The target is a DivIVA domain-containing protein from Entomoplasmataceae.

Target sequence: MANKITPQEITKKIFGTELSGYKIESVNNFLDKVSIDLEYYINQINDLEKSINKLNDLNKKYADDISMYQKAINKLHEENKQITKEKLSDFNVIKSIEEIRETLREIKEKI

Starting minibinder sequence: SNEEKEELKEEIEEVIEVIEEVIDAIEKKIKESDPNSPEVKKLLIKLIRLLFKLIAILKKLIKAL

This is the structural model for those sequences.
């Protein structure tokens, strides 16, 4: 619970009167402006909260994308090492090709 | 920029298509008879070059994110 005044509390405020007091219209006009300004700031805060949530979601998406691309790079480097070895067999080449195909599929899905 | 990201993604797709074609050719040649033929070796060298190219483009994409 915030200790802050709400626009509604300002609108509903009734001041007591004394023998010589403030001009009622001047006080009410100022409180109306305060109420309007408070509503403006509350709406700005709500808009900023929405923007923060959107940016947090985007940051998580980019972090996931970077992690996947780094994994794909590591897999492609490993399969290049396997292919460049002098002792390649038909089975090793086919296995490396299958790993490359899967990595390419993952990249295509992320793009 | 968003234009740079889309250009990199298009380039990645193009390189992947060529890699898939090379992979298909390698598999076909190995199944036909001679896994150690000069033709298979040429295709493997081409595959290695294309994989390095794809890795370089992926690194550029990571930098652009």
């Amino acid at each position: 619970m915030a200790n802050k005044i709400t626009p509604q509390e300002i609108t509903k405020k009734i001041f007591g009167t004394e023998l010589s007091g403030y001009k009622i219209e001047s006080v009410n006009n100022f409180l109306d402006k305060v109420s309007i300004d408070l509503e403006y700031y509350i709406n700005q805060i709500n808009d900023l909260e929405k923007s923060i949530n959107k940016l947090n979601d985007l940051n998580k998406k980019y972090a996931d994308d970077i992690s996947m691309y780094q994994k794909a790079i590591n897999k492609l480097h490993e399969e290049n090492k396997q292919i460049t070895k002098e002792k390649l067999s038909d089975f090793n080449v086919i296995k490396s090709i299958e790993e490359i195909r899967e990595t390419l599929r993952e990249i295509k899905e992320k793009i | 920029s968003n234009e740079e990201k889309e250009e990199l993604k298009e380039e990645i797709e193009e390189v992947i298509e060529v890699i898939e074609e090379v992979i298909d050719a390698i598999e076909k040649k190995i199944k036909e008879s001679d896994p150690n033929s000069p033709e298979v070796k040429k295709l493997l060298i081409k595959l290695i070059r294309l994989l390095f190219k794809l890795i370089a483009i992926l690194k550029k994409l990571i930098k652009a994110l």

All structures and binding effects described here are inferred by computation, not observed in experiments.

## Design 1

What follows from changing the binder's leucine 58 to glutamate, in helix 2, and leucine 65 to phenylalanine, at the chain's end?

The design ranks worse than the start, which remains the running best. Leu58 lies against target Tyr69, Ile73 and Ile107, whereas Glu58 keeps only Ile73. Phe65 retains target Tyr62 and Ile66 but trades Tyr69 for Asp65. A charge among nonpolar side chains is probably costly, though either substitution could contribute.

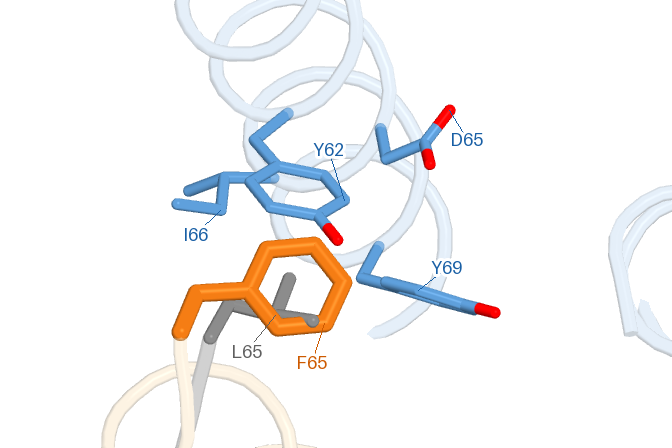
Leucine 65 to phenylalanine, with the old side chain gray, the new one orange, and target Tyr62, Asp65, Ile66 and Tyr69 blue. Only one of the repeated predictions is pictured each time, with dashes for its possible hydrogen bonds; a bond that most other predictions lack is treated as absent in the text.

## Design 2

How does helix 2 take leucine 44 to phenylalanine, leucine 47 to isoleucine and leucine 58 to methionine?

It comes out far behind in the prediction. Previously, Leu44 met target Ile83, Leu47 grazed Ile83 and Ile100, and Leu58 spanned Tyr69, Ile73 and Ile107. The variant cannot be placed reliably, so its contacts are unknown. All three replacements are nonpolar, suggesting that shape matters too.

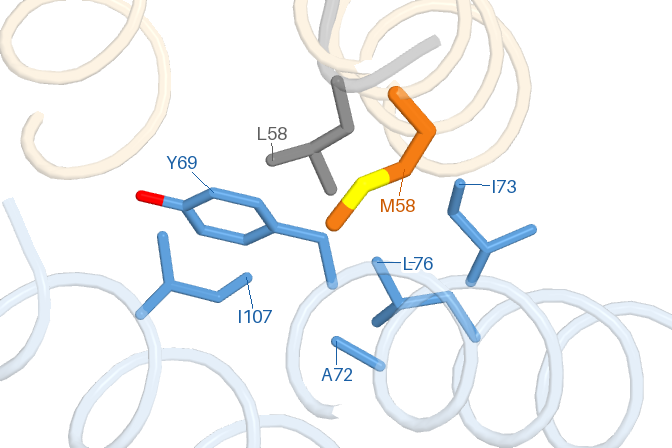
Leucine 58 to methionine, overlaid on the earlier pose near target Tyr69, Ile73 and Ile107.

## Design 3

What about isoleucine 55 to proline and lysine 59 to proline, both in helix 2?

This pair ranks far worse, with no dependable binding arrangement. Ile55 had rested on target Ile73, Leu76 and His77, and Lys59 on Ile73. Proline lacks the backbone hydrogen that helical bonding needs, so two prolines a turn apart probably distort the helix.

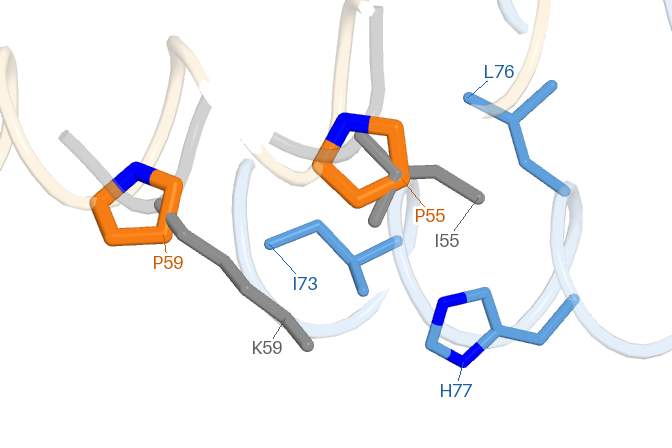
Isoleucine 55 to proline and lysine 59 to proline, beside target Ile73, Leu76 and His77.

## Design 4

Where does the binder land with isoleucine 23 to leucine in helix 1 and lysine 41 to arginine in helix 2?

It ranks better and becomes the running best. Leu23 meets the same target residues as isoleucine did: Ile97, Ile100 and Arg101. Position 41 makes no lasting contact either way, while binder Pro35 gains target Ser89. Leucine may fit this largely nonpolar patch more comfortably, but the contacts do not reveal which substitution helps.

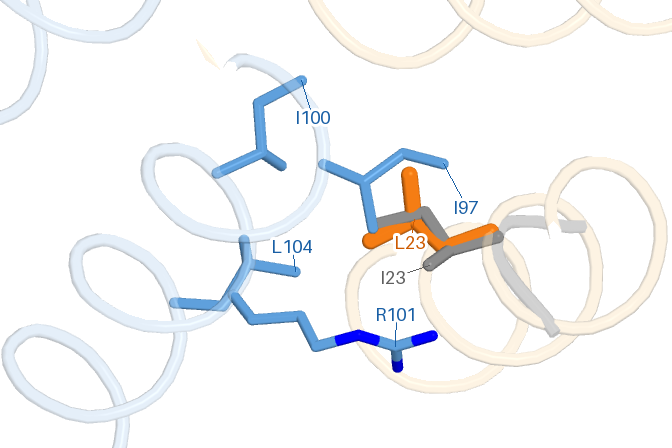
Isoleucine 23 to leucine, among target Ile97, Ile100, Arg101 and Leu104.

## Design 5

What happens with asparagine 36 to aspartate in the binder's loop, plus leucine 44 to glutamine and phenylalanine 52 to threonine in helix 2?

The ranking hardly moves, and the substitutions are not kept. Position 36 stays marginal, and Gln44 only brushes target Ile83, where leucine had packed. Thr52 hydrogen bonds to target Asn80, which phenylalanine had merely grazed, and the backbone of binder Ile48 bonds there too. Binder Ile12 loses target Ile111, and Ile30 exchanges target Asp90 and Val93 for Ile94. Gains and losses may cancel.

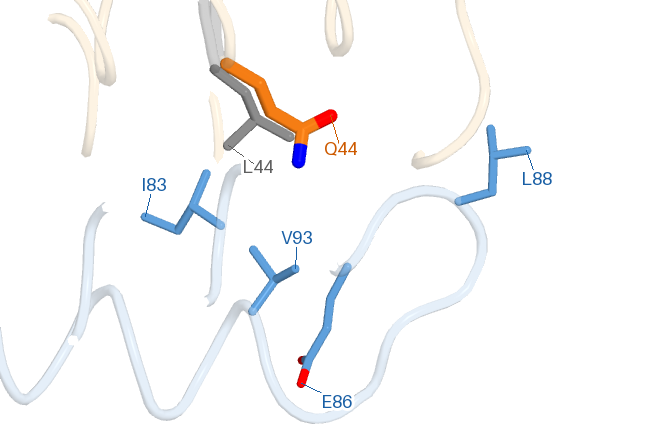
Leucine 44 to glutamine, with target Ile83, Glu86, Leu88 and Val93.

## Design 6

How do arginine 41 to alanine and isoleucine 48 to leucine fare in helix 2?

They come out far behind the running best, without a trustworthy pose. Arg41 had no stable partner on the target, whereas Ile48 sat against Asn80 and Ile83. Moving the side chain's branch point at 48 may spoil that fit, although an indirect effect of Ala41 remains possible.

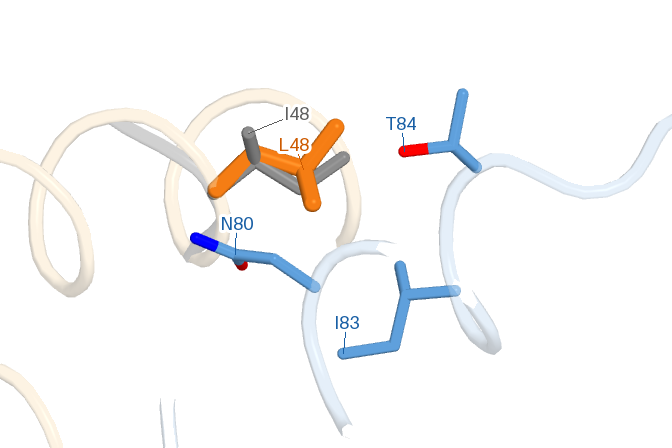
Isoleucine 48 to leucine, superimposed on the earlier pose beside target Asn80, Ile83 and Thr84.

## Design 7

What comes of lysine 9 to arginine in helix 1, asparagine 36 to lysine in the loop and leucine 47 to threonine in helix 2?

The combination ranks far worse, and its placement is uncertain. In the running best, Lys9 touches target Ile111, Asn36 skims Glu86 and Leu88, and Leu47 leans on Ile83. Threonine is smaller, more polar and less suited to helices than leucine, making it a plausible but unproven cause.

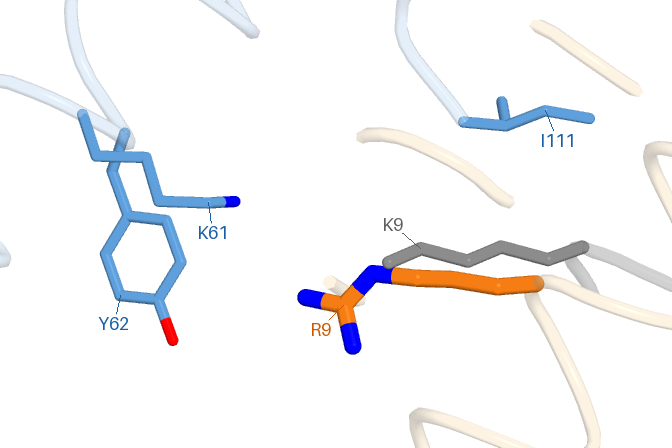
Lysine 9 to arginine, set on the earlier pose with target Lys61, Tyr62 and Ile111.

## Design 8

What if isoleucine 30 to tyrosine in helix 1 accompanies phenylalanine 52 to glutamine and isoleucine 55 to lysine in helix 2?

The prediction puts this design far behind and settles on no clear pose. Ile30 had contacted target Asp90 and Val93, Phe52 had just reached Asn80, and Ile55 had covered Ile73, Leu76 and His77. Lysine's charge may suit that last patch poorly, and the bulkier tyrosine could also interfere.

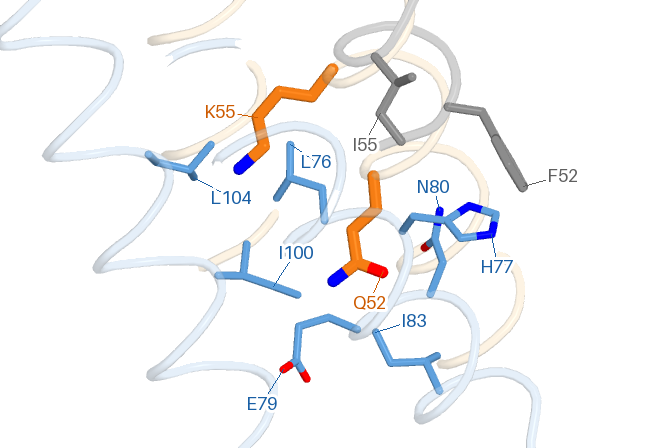
Isoleucine 55 to lysine and phenylalanine 52 to glutamine, overlaid on the earlier pose near target Leu76, His77 and Asn80.

## Design 9

How does the binder respond to glutamate 11 to glutamine in helix 1, isoleucine 48 to valine in helix 2 and leucine 65 to methionine at its tip?

It comes out ahead, and all three substitutions enter the running best. Val48 preserves the contacts with target Asn80 and Ile83 and, like isoleucine, branches close to the backbone. Flexible Met65 keeps target Tyr62, Ile66 and Tyr69 while adding Asp65. Binder Phe52 gains target His77, and position 11 still has no steady partner. The broader packing may explain the gain, but no substitution is tested alone.

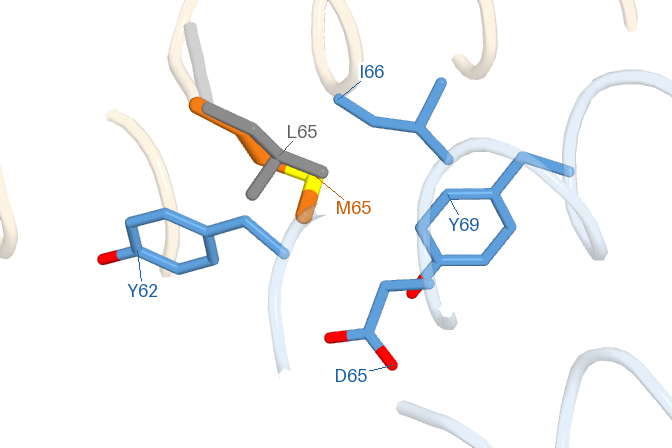
Leucine 65 to methionine, against target Tyr62, Asp65, Ile66 and Tyr69.

## Design 10

What is the effect of leucine 23 to isoleucine in helix 1 with leucine 61 to aspartate in helix 2?

The result ranks far worse and yields no reliable complex. Leu23 had met target Ile97, Ile100 and Arg101, but isoleucine made those same contacts in the starting design. Suspicion therefore falls mainly on Asp61, a short, charged side chain where leucine had lain against target Tyr69.

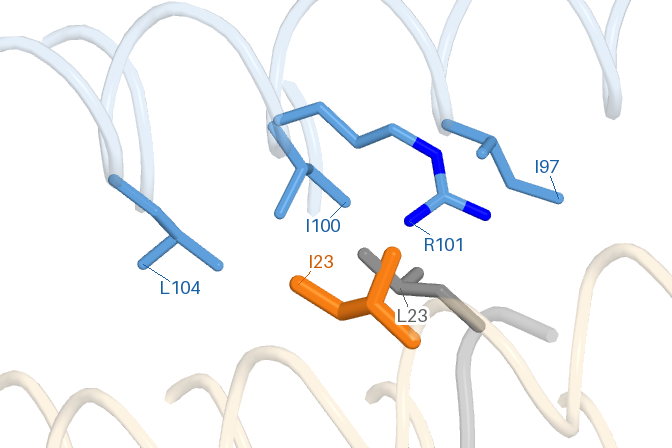
Leucine 23 to isoleucine, placed on the earlier pose among target Ile97, Ile100, Arg101 and Leu104.

## Design 11

Where do proline 35 to alanine in the loop and leucine 51 to asparagine in helix 2 leave the binder?

It ranks better, so both are carried forward. Pro35 had touched target Leu88, Ser89 and Asp90. Ala35 touches Leu88, Asp90 and Val93, and its backbone hydrogen bonds to Asp90, possibly through the amide hydrogen that proline lacks.

Asn51 gives up leucine's contact with target Ile100 but stays against Asn80 and adds a hydrogen bond to it. Binder Leu47 picks up Ile100, and the Val48 backbone also bonds to Asn80. Both sites seem to satisfy polar groups better, though their contributions cannot be separated.

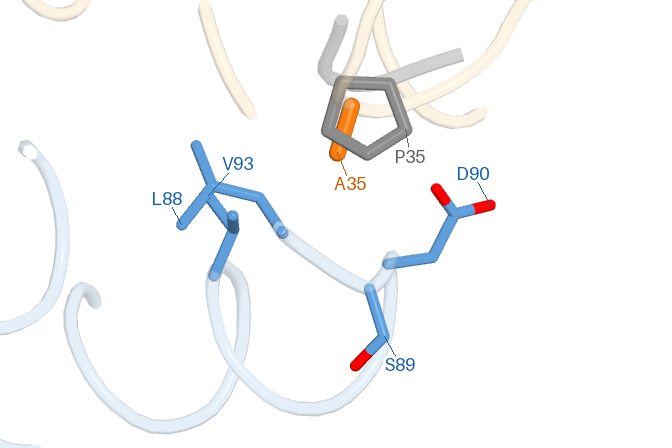
Proline 35 to alanine, beside target Leu88, Ser89, Asp90 and Val93.

## Design 12

What results from isoleucine 19 to leucine and glutamate 20 to alanine in helix 1, with asparagine 51 to methionine in helix 2?

This design falls far behind the running best and has no convincing pose. The substitutions reshape the side chain facing target Leu104, remove the charge paired with Lys108 and eliminate the amide bonded to Asn80. Nonpolar leucine served at 51 earlier, so lost polarity there seems an incomplete explanation.

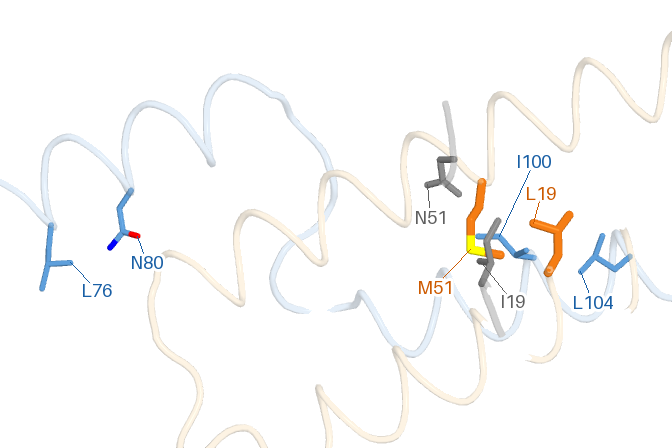
Asparagine 51 to methionine and isoleucine 19 to leucine, with target Leu76, Asn80, Ile100 and Leu104.

## Design 13

How does helix 1 handle lysine 9 to arginine and glutamate 20 to glutamine?

The design ranks about level, leaving the running best in place. Arg9 contacts target Ile111 as lysine did. Neutral Gln20 loses the salt bridge to target Lys108 and only skims Arg101 and Leu104, and binder Ile16 also loses Lys108. That salt bridge appears dispensable, and Arg9 now looks an unlikely cause of the drop in design 7.

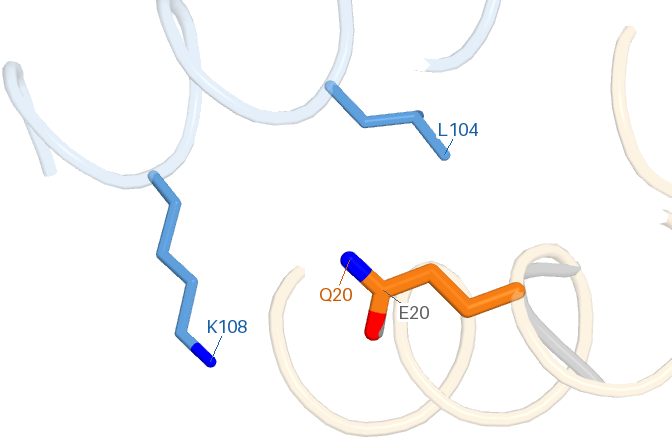
Glutamate 20 to glutamine, near target Leu104 and Lys108.

## Design 14

What about lysine 9 to tyrosine in helix 1 and leucine 54 to isoleucine in helix 2?

The prediction is essentially unchanged, and neither is adopted. Tyr9 still meets target Ile111, and Ile54 still meets Leu76. Lysine, arginine and tyrosine all offer some hydrocarbon surface, which may be all that position 9 needs.

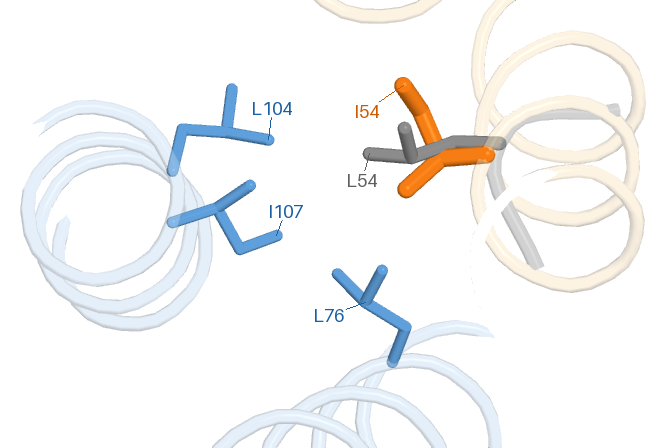
Leucine 54 to isoleucine, with target Leu76, Leu104 and Ile107.

## Design 15

What happens when isoleucine 16 to threonine in helix 1 joins phenylalanine 52 to asparagine and isoleucine 57 to leucine in helix 2?

The design roughly ties with the running best, which stays. The smaller Thr16 holds target Leu104 but loses Ile107 and Lys108. Asn52 replaces packing against target His77 with a hydrogen bond to Asn80, while the binder's Val48 backbone loses its own. Position 57 has no persistent contact before or after. The new bond may offset the losses.

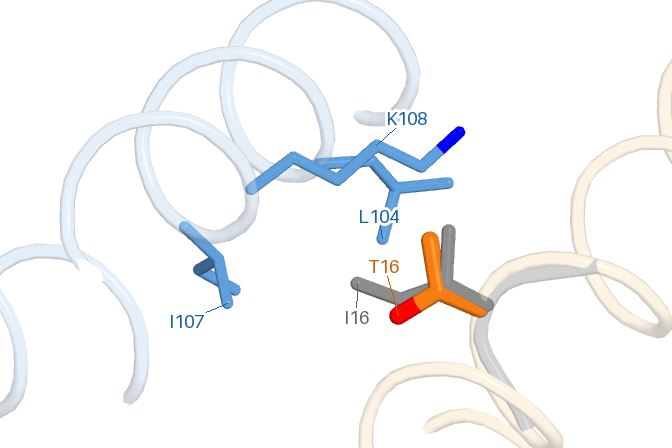
Isoleucine 16 to threonine, facing target Leu104, Ile107 and Lys108.

## Design 16

How do lysine 5 to arginine in helix 1 and leucine 58 to glutamine in helix 2 compare with the running best?

Together they rank far worse. Lys5 had hydrogen bonded to target Tyr62, which Arg5 scarcely reaches. Gln58 keeps target Tyr69 and Ile73 but loses Ile107, and the bond from binder Val48 to target Asn80 disappears. As in design 1, a polar residue at 58 no longer links the two target helices, a likely cost, though Arg5 may share responsibility.

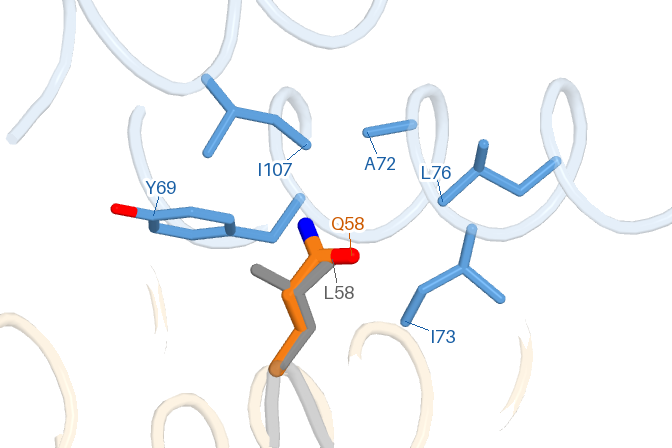
Leucine 58 to glutamine, among target Tyr69, Ala72, Ile73, Leu76 and Ile107.

## Design 17

What follows from glutamate 27 to aspartate in helix 1 and valine 48 to histidine in helix 2?

The design comes out far behind. Glu27 had lain against target Ile97 and formed a salt bridge with Arg101, while Val48 had engaged Asn80 and Ile83. Neither replacement holds a steady contact. The binder shifts, its Ile55 losing target Ile73 and its Leu58 losing Tyr69. Aspartate may be too short, histidine too bulky, or both.

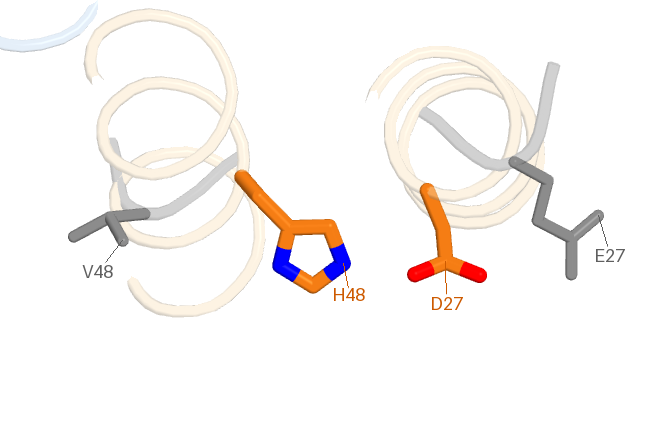
Glutamate 27 to aspartate and valine 48 to histidine, with the earlier binder overlaid on the variant's pose.

## The overall best

Design 11 is the overall best, ranking far better than the start, with a confidently predicted interface. It carries Gln11, Leu23, Ala35, Arg41, Val48, Asn51 and Met65.

Final sequence: SNEEKEELKEQIEEVIEVIEEVLDAIEKKIKESDANSPEVRKLLIKLVRLNFKLIAILKKLIKAM

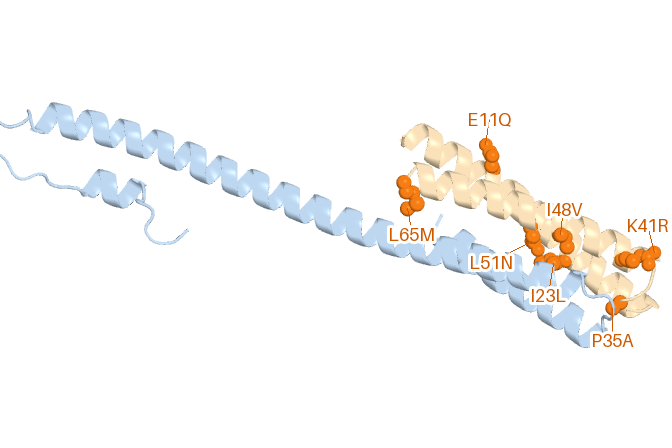
The final complex, with the target pale blue, the binder pale orange and side chains that differ from the start as orange spheres.

The predictions favor nonpolar faces on both binder helices. In helix 1, Ile19, Leu23 and Ile26 cover target Leu104, Ile100 and Ile97. In helix 2, Ile55, Leu58, Leu61 and Ile62 follow the target from Ile66 to His77, with Leu58 also reaching Ile107 and Met65 extending the surface to Tyr62. Position 48 does best with valine or isoleucine.

The favored polar contacts join binder Asn51 and the Val48 backbone to target Asn80, the Ala35 backbone to target Asp90, Asp24 and Glu27 to target Arg101, and Lys5 to target Tyr62. Binder positions 9, 16, 20, 52 and 54 accept some variation.

Because substitutions come in groups, individual warnings remain inferences. Still, the predictions argue against prolines in helix 2, charges at 55 or 61, leucine or histidine at 48, a shorter acid at 27 and any of the tested replacements for Leu58.